The binder covered a surface made of a short beta strand and the loops and helical turns around it, with exposed hydrophobic side chains, backbone groups and charges of both signs. That surface belonged to a YbaK/aminoacyl-tRNA synthetase-associated domain-containing protein from Oscillospiraceae, and the binder was a helical minibinder of 74 residues. All structures and outcomes here came from computer predictions of the complex, not from measurement.

Target sequence: MELSPLYRNTRPEGELLPQEEAAFALLEELGIEYDRVSSEPADTMEKCAAVSEALGVPICKNLFLCNRQKTQFYLLCMGPGKLFHTKDLSRQIGSARLSFAPEESLWDLLRCTPGSATILGLANDQAHQVRLLMEREVYEAEYLSCHPCICTSSLKLKTADVLEKFLPRTGHQVTVVDL

Starting binder: MTPEQRAMLKRIASRYPDVLFRLAEYGSEHANRLKAIDWDALSDDEKDLVEDMMQDPELDAFMRAYRAEVEAAQ

Predicted complex (target, then binder):
Amino acid sequence: MELSPLYRNTRPEGELLPQEEAAFALLEELGIEYDRVSSEPADTMEKCAAVSEALGVPICKNLFLCNRQKTQFYLLCMGPGKLFHTKDLSRQIGSARLSFAPEESLWDLLRCTPGSATILGLANDQAHQVRLLMEREVYEAEYLSCHPCICTSSLKLKTADVLEKFLPRTGHQVTVVDL
Amino acid sequence: MTPEQRAMLKRIASRYPDVLFRLAEYGSEHANRLKAIDWDALSDDEKDLVEDMMQDPELDAFMRAYRAEVEAAQ
Repeated sequence: MELSPLYRNTRPEGELLPQEEAAFALLEELGIEYDRVSSEPADTMEKCAAVSEALGVPICKNLFLCNRQKTQFYLLCMGPGKLFHTKDLSRQIGSARLSFAPEESLWDLLRCTPGSATILGLANDQAHQVRLLMEREVYEAEYLSCHPCICTSSLKLKTADVLEKFLPRTGHQVTVVDL
Repeated sequence: MTPEQRAMLKRIASRYPDVLFRLAEYGSEHANRLKAIDWDALSDDEKDLVEDMMQDPELDAFMRAYRAEVEAAQ
């Protein structure tokens, strides 16, 4: 796997996709510092491990879920070593059993494609149809990893910046879950 | 995997032939790629099994054996 150098507060060179550019612009507007590694999509566990090592932070898994009626959506951010069951998750949040959301809903609500689901996509959820669920280890970690709405870059952010600057700006709250 | 779980997984794979192929190709971190499954049509037991399978390191071995079995039956 070929990785870029580690960059600080610097966007990828060249023309960015609109959703990608918007993600970087918002981080910079909010004064949120980021480290970045760019690469081919990390679509295997081995590739994720290489990105994680270069970035110096575990790569979070991101799952996009919804209720049966597809009227409420959930973005779950969880650590790579954690196991996931919709039955247990749904119980913790007081919902009927959740389903995996359609791919088109991921694009429509977060401007993300599969593999690029990210907390940063919440900036696009203006109707607040998406709730953020954070697994406790991710919530408590000093840093987290995320994509800028494209899976060819991986960012390291301070978790505090996400909770205290990003989420208040987008109008989203965090629900902490135990996995 | 119990024989009962194996039989259930084969039934899901017969109904949704693309899902197990995608899981074997992309790993569990791409769970949103399960768009070919009508998730709401699965029973709770079927959902549990698919979720366990998504996280099971033996998935690839199961898929290879299942394909060989299907091909031999033709």

Each design was compared with the parent sequence, meaning the best one up to that point. Mutations always refer to the binder.

The first design, D44L, replaced a helix 4 aspartate that formed a salt bridge and a backbone hydrogen bond with target Arg97. It ranked lower than the starting sequence. No reliable binding pose emerged, so its contacts could not be read, but leucine presumably left the arginine short of a charge partner.

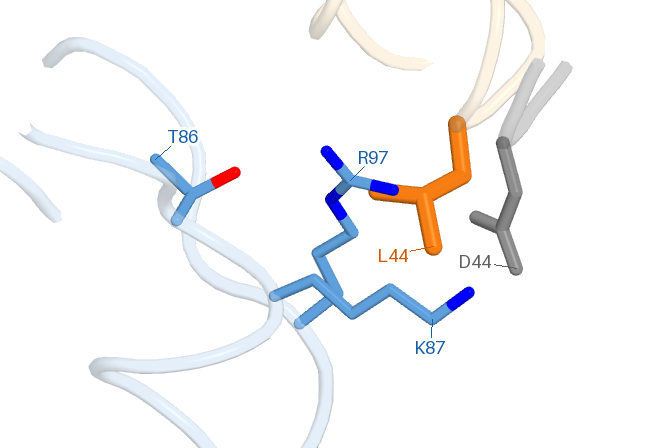
D44L overlaid on the parent pose near target Thr86, Lys87 and Arg97, with the old side chain in gray, the new one in orange and target residues in blue. The close-ups each come from a single predicted structure, whose polar contacts are dashed; only those that persist from model to model count as bonds in the text.

Y26K/D48Q changed a helix 2 tyrosine with no consistent target contact and a helix 4 aspartate that paired with target Arg97. The combination was predicted to destabilize the complex, and the binder could not be placed with confidence. Losing the salt bridge was a plausible cause, although neither mutation was tested alone.

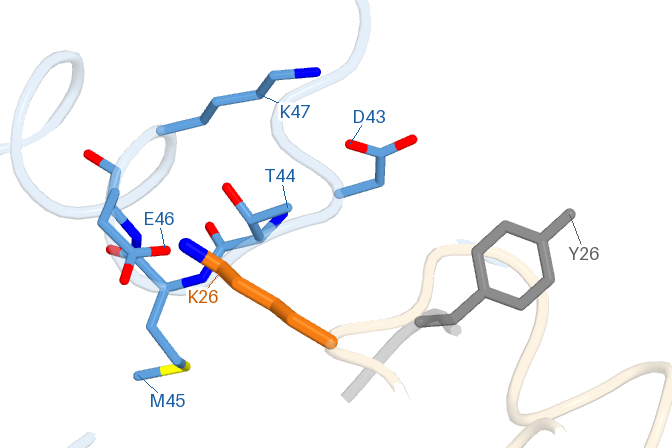
Y26K overlaid on the parent pose, beside the target stretch from Asp43 to Lys47.

In E29D/E51K, binder Glu29 on helix 3 had no regular partner. Binder Glu51 on helix 4 lay against target His85 and Thr86, hydrogen-bonded to that threonine's backbone and side chain, and formed a salt bridge with target Arg97. This design was expected to be a weaker binder. Its pose was again uncertain, but a lysine at position 51 would probably repel the arginine and could not accept hydrogen bonds as the carboxylate had.

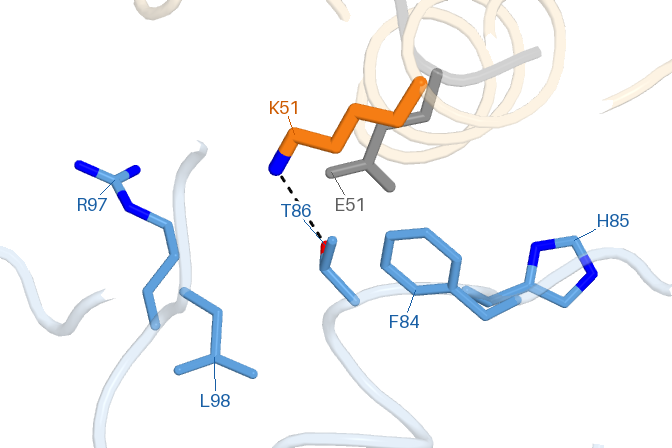
E51K with target Phe84, His85, Thr86 and Arg97.

E29D/R33M combined the same shortening of Glu29 with replacement of binder Arg33, which rested on target Pro114 from helix 3. The pair was predicted to be harmless, ranking about level, and the parent sequence stayed. Neither new residue held a consistent contact. The binder shifted, and its His30 took over from Ala31 against target Phe100. The apparent tolerance of E29D here pointed to E51K as the likelier problem in the previous design.

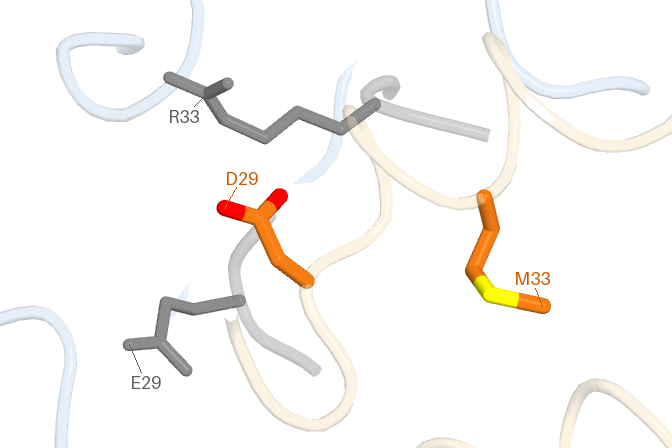
E29D/R33M, with the parent binder overlaid on the new pose.

K35G removed a helix 3 lysine that formed a salt bridge with target Glu103. It was predicted to stabilize the complex greatly and became the parent sequence. Gly35 only grazed target Phe100, Ala101 and Pro102, but the whole binder moved. Its Asn32 gained a hydrogen bond to the backbone of target Asn62, and its Met54 met target Phe84, while its Asp44 lost the backbone hydrogen bond to target Arg97. Glycine usually costs helix stability, and a salt bridge was gone too, so the likely compensation was room for helix 3 to settle against the target strand.

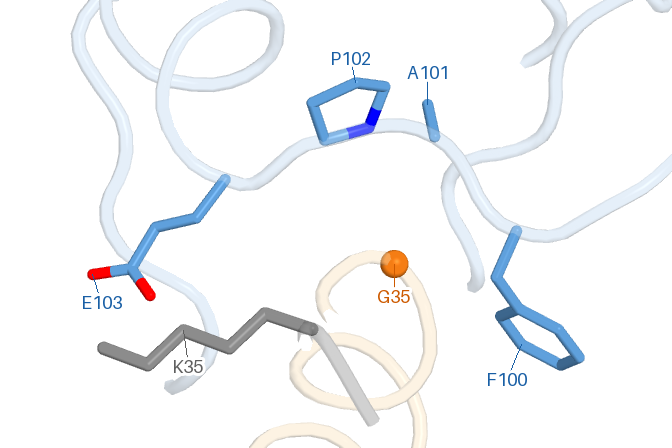
K35G facing target Phe100, Ala101, Pro102 and Glu103.

N32M replaced the binder asparagine that now hydrogen-bonded to the backbone of target Asn62 and Phe64 and lay against target Leu63, Phe64 and Pro114. The mutation was expected to reduce affinity. Methionine still touched target Asn62, Pro114 and Gly115, but the hydrogen bonds disappeared. An amide can both donate to and accept from exposed backbone, and hydrophobic contact apparently did not make up for that.

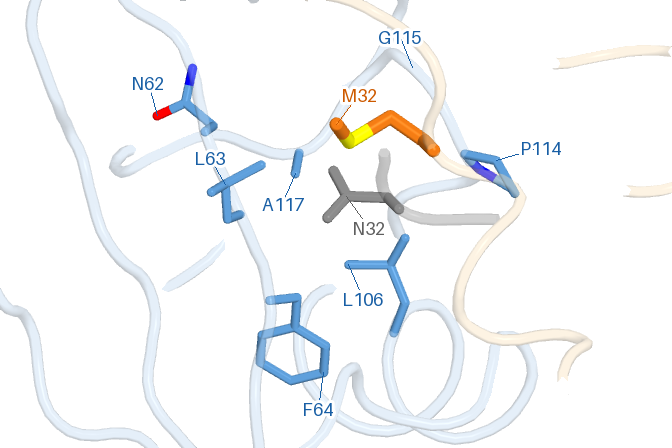
N32M among target Asn62, Leu63, Phe64, Pro114 and Gly115.

R33M/E51N revisited the binder arginine on target Pro114 and the glutamate that linked target His85, Thr86 and Arg97. It ranked lower. Asn51 kept contact and a hydrogen bond with target Thr86, but lost the backbone hydrogen bond and the salt bridge. Met33 only brushed the proline, and binder Glu29 picked up target Met45. Because R33M had been tolerated in an earlier pair, the shorter, uncharged residue at 51 was the more probable cause.

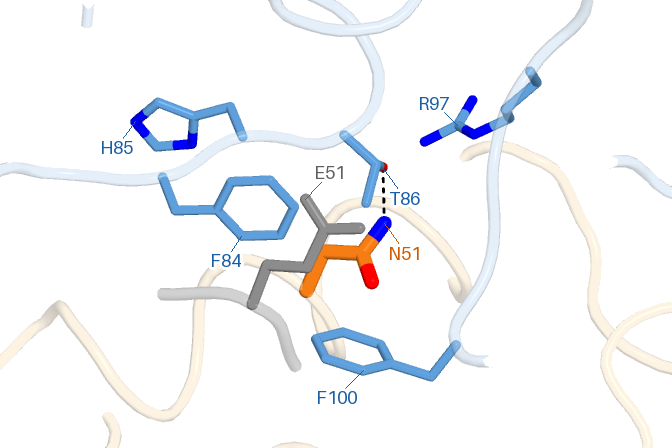
E51N near target His85, Thr86, Arg97 and Phe100.

E29Q/D44E neutralized a glutamate that lightly touched target Pro114 and lengthened the aspartate paired with target Arg97. Together they were expected to enhance affinity, and both were carried forward. Gln29 settled against target Cys48 and Glu44 kept the salt bridge, while binder His30 and Glu51 eased away from target Asp43 and His85, respectively. The new contact or the longer reach to the arginine might have helped, but the two effects could not be separated.

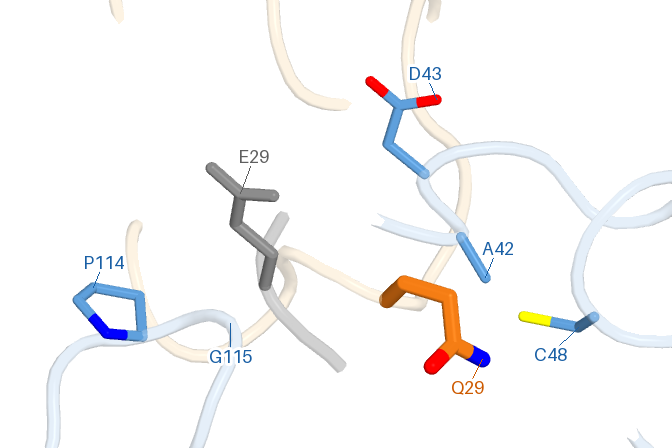
E29Q with target Asp43, Cys48, Pro114 and Gly115.

Q29E/H30E altered that glutamine on target Cys48 and its helix 3 neighbor, a histidine in marginal contact with target Asp43. The pair was predicted to be harmful. Glu29 lay against target Gly115 instead, Glu30 had no lasting contact, and binder Glu51 returned to target His85. Adding adjacent acids near a target aspartate may have been unfavorable, as may leaving the cysteine.

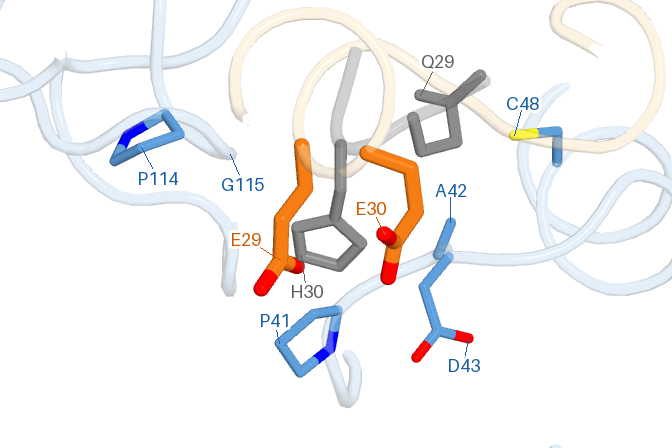
Q29E/H30E near target Asp43, Cys48 and Gly115.

N32D swapped an amide for a carboxylate where binder Asn32 was hydrogen-bonding to the backbone of target Asn62, Phe64 and Pro114. The result was expected to be a weaker binder. Asp32 bonded only to the backbone of target Gly115, and binder Met54 lost target Phe84. Aspartate has nearly the shape of asparagine but lacks its side-chain donor, so this result and N32M both suggested that the site needed the amide.

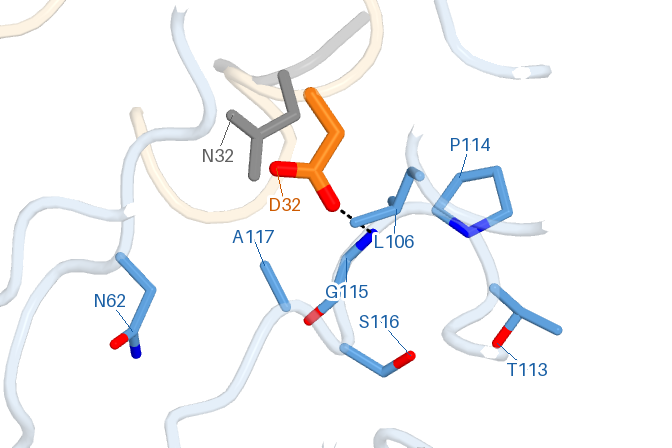
N32D beside target Asn62, Pro114, Gly115 and Ala117.

G35I put a branched hydrophobic side chain where glycine had skimmed target Phe100, Ala101 and Pro102. It ranked far lower. Isoleucine made contact with all of those and with target Glu103, yet binder Asn32 lost its hydrogen bonds to target Asn62 and Pro114, and binder Gln29 left target Cys48. Like the original lysine, it probably propped helix 3 away from the surface, gaining local contacts at the expense of more useful ones nearby.

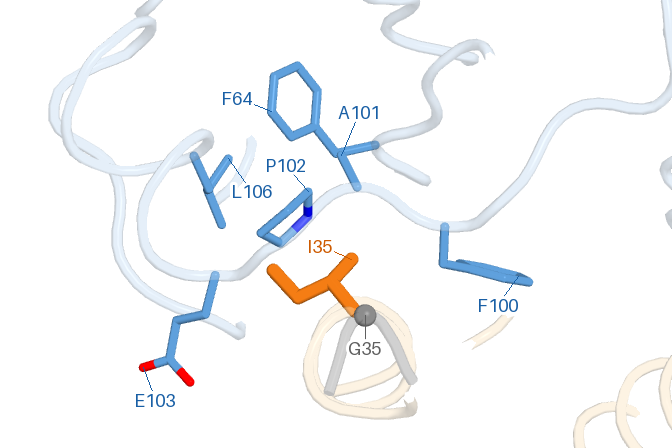
G35I against target Phe100, Ala101, Pro102 and Glu103.

R33I/D48W replaced the arginine on target Pro114 and an aspartate that by then formed salt bridges with target Lys87 and Arg97. It was predicted to destabilize the complex severely, and no trustworthy pose was obtained. A bulky, neutral ring would seem a poor match for those basic residues. That reading agreed with the earlier design containing D48Q, although both carried a second mutation.

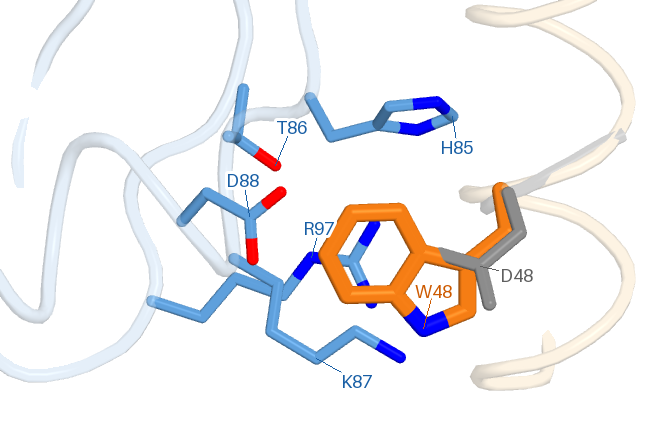
D48W overlaid on the parent pose near target His85, Lys87 and Arg97.

E44A trimmed the binder glutamate that paired with target Arg97. Affinity was expected to fall. Alanine hardly reached the arginine, and added contacts from binder Asp48 to target Lys87 and from binder Glu51 to target His85 did not compensate. With both leucine and alanine ranking below an acid here, the negative charge seemed to be what mattered.

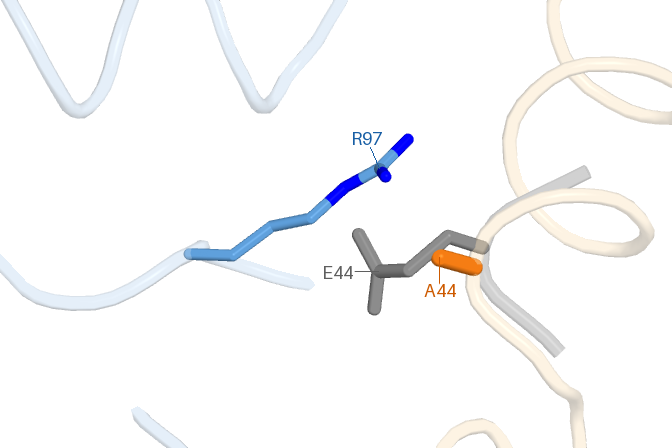
E44A next to target Arg97.

H30E/D60Q changed the histidine at the edge of target Asp43 and a helix 5 aspartate with no persistent target contact. This design ranked higher and became the parent sequence. Glu30 sat close to the like charge of target Asp43, and Gln60 still had no partner, so the contacts did not explain the gain. H30E had now appeared in both a lower-ranked and a higher-ranked pair, leaving its own effect unresolved.

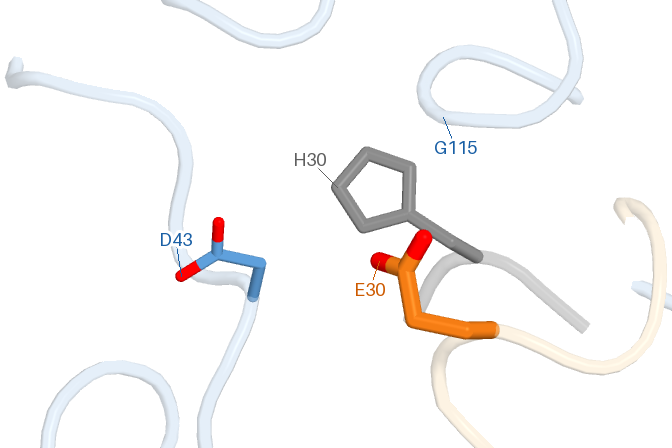
H30E with target Asp43 and Gly115.

Q29R/K47E replaced the glutamine on target Cys48 and a helix 4 lysine lying against target Arg97. The combination was predicted to be harmful. Arg29 touched target Asp43 and hydrogen-bonded to the backbone of target Ala42, while Glu47 formed salt bridges with target Arg68 and Arg97. However, binder Glu44 lost its own bridge to that same Arg97, and binder Asn32 lost contact with target Leu63. The attractive new pairings may simply have displaced better ones.

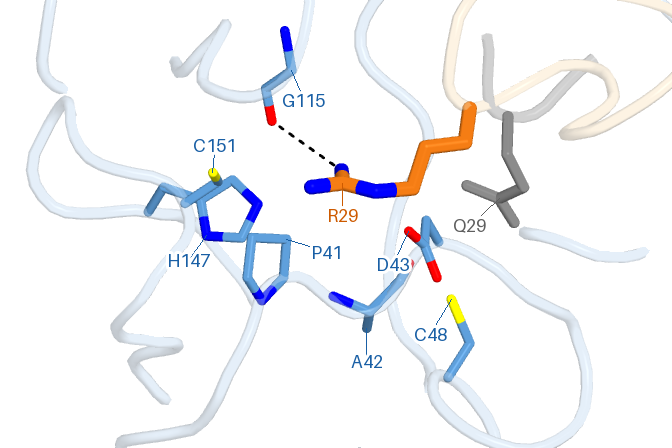
Q29R near target Ala42, Asp43 and Cys48.

E30R/A31Q reversed the charge beside target Asp43 and enlarged a helix 3 alanine that just reached target Leu63 and Phe100. It was expected to be a much weaker binder. Arg30 made only slight contact with the aspartate. Gln31 lay on target Leu63 and hydrogen-bonded to the backbone of target Asn62, exactly the interactions that binder Asn32 lost, and binder Gln29 came off target Cys48. Crowding by the glutamine was a reasonable explanation, though the arginine could have contributed.

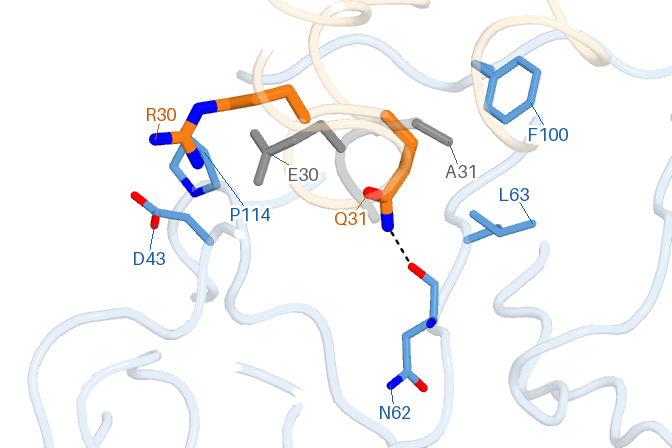
E30R/A31Q with target Asp43, Asn62, Leu63 and Phe100.

The best design overall carried E29Q/H30E/K35G/D44E/D60Q. It ranked far higher than the start, and its interface was predicted with confidence.

Its sequence was: MTPEQRAMLKRIASRYPDVLFRLAEYGSQEANRLGAIDWDALSEDEKDLVEDMMQDPELQAFMRAYRAEVEAAQ

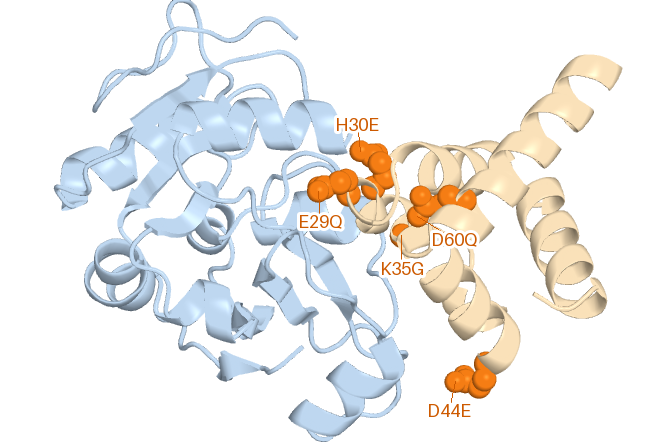
The whole final complex, with the target in pale blue, the binder in pale orange and the side chains that differ from the start as orange spheres.

For this target, the predictions favored a close fit of binder helix 3 against the strand. That meant an asparagine at 32 to hydrogen-bond with the backbone of target Asn62, Phe64 and Pro114, and a glycine at 35 to leave room. Alanine at 31 and glutamine at 29 also looked preferable, though only from paired mutations. Binder Leu34 and Trp39 covered target Phe100, and binder Asp52 and Gln55 engaged the target loop from Leu83 to His85, but these positions were never varied.

On helix 4, the predictions favored acids facing target Thr86, Lys87 and Arg97: aspartate or glutamate at 44, aspartate at 48 and glutamate at 51, with the cleanest evidence at 44. They argued against removing those charges, replacing the amide at 32, or adding bulk at 35 and probably 31, even when the new side chain made more contacts of its own.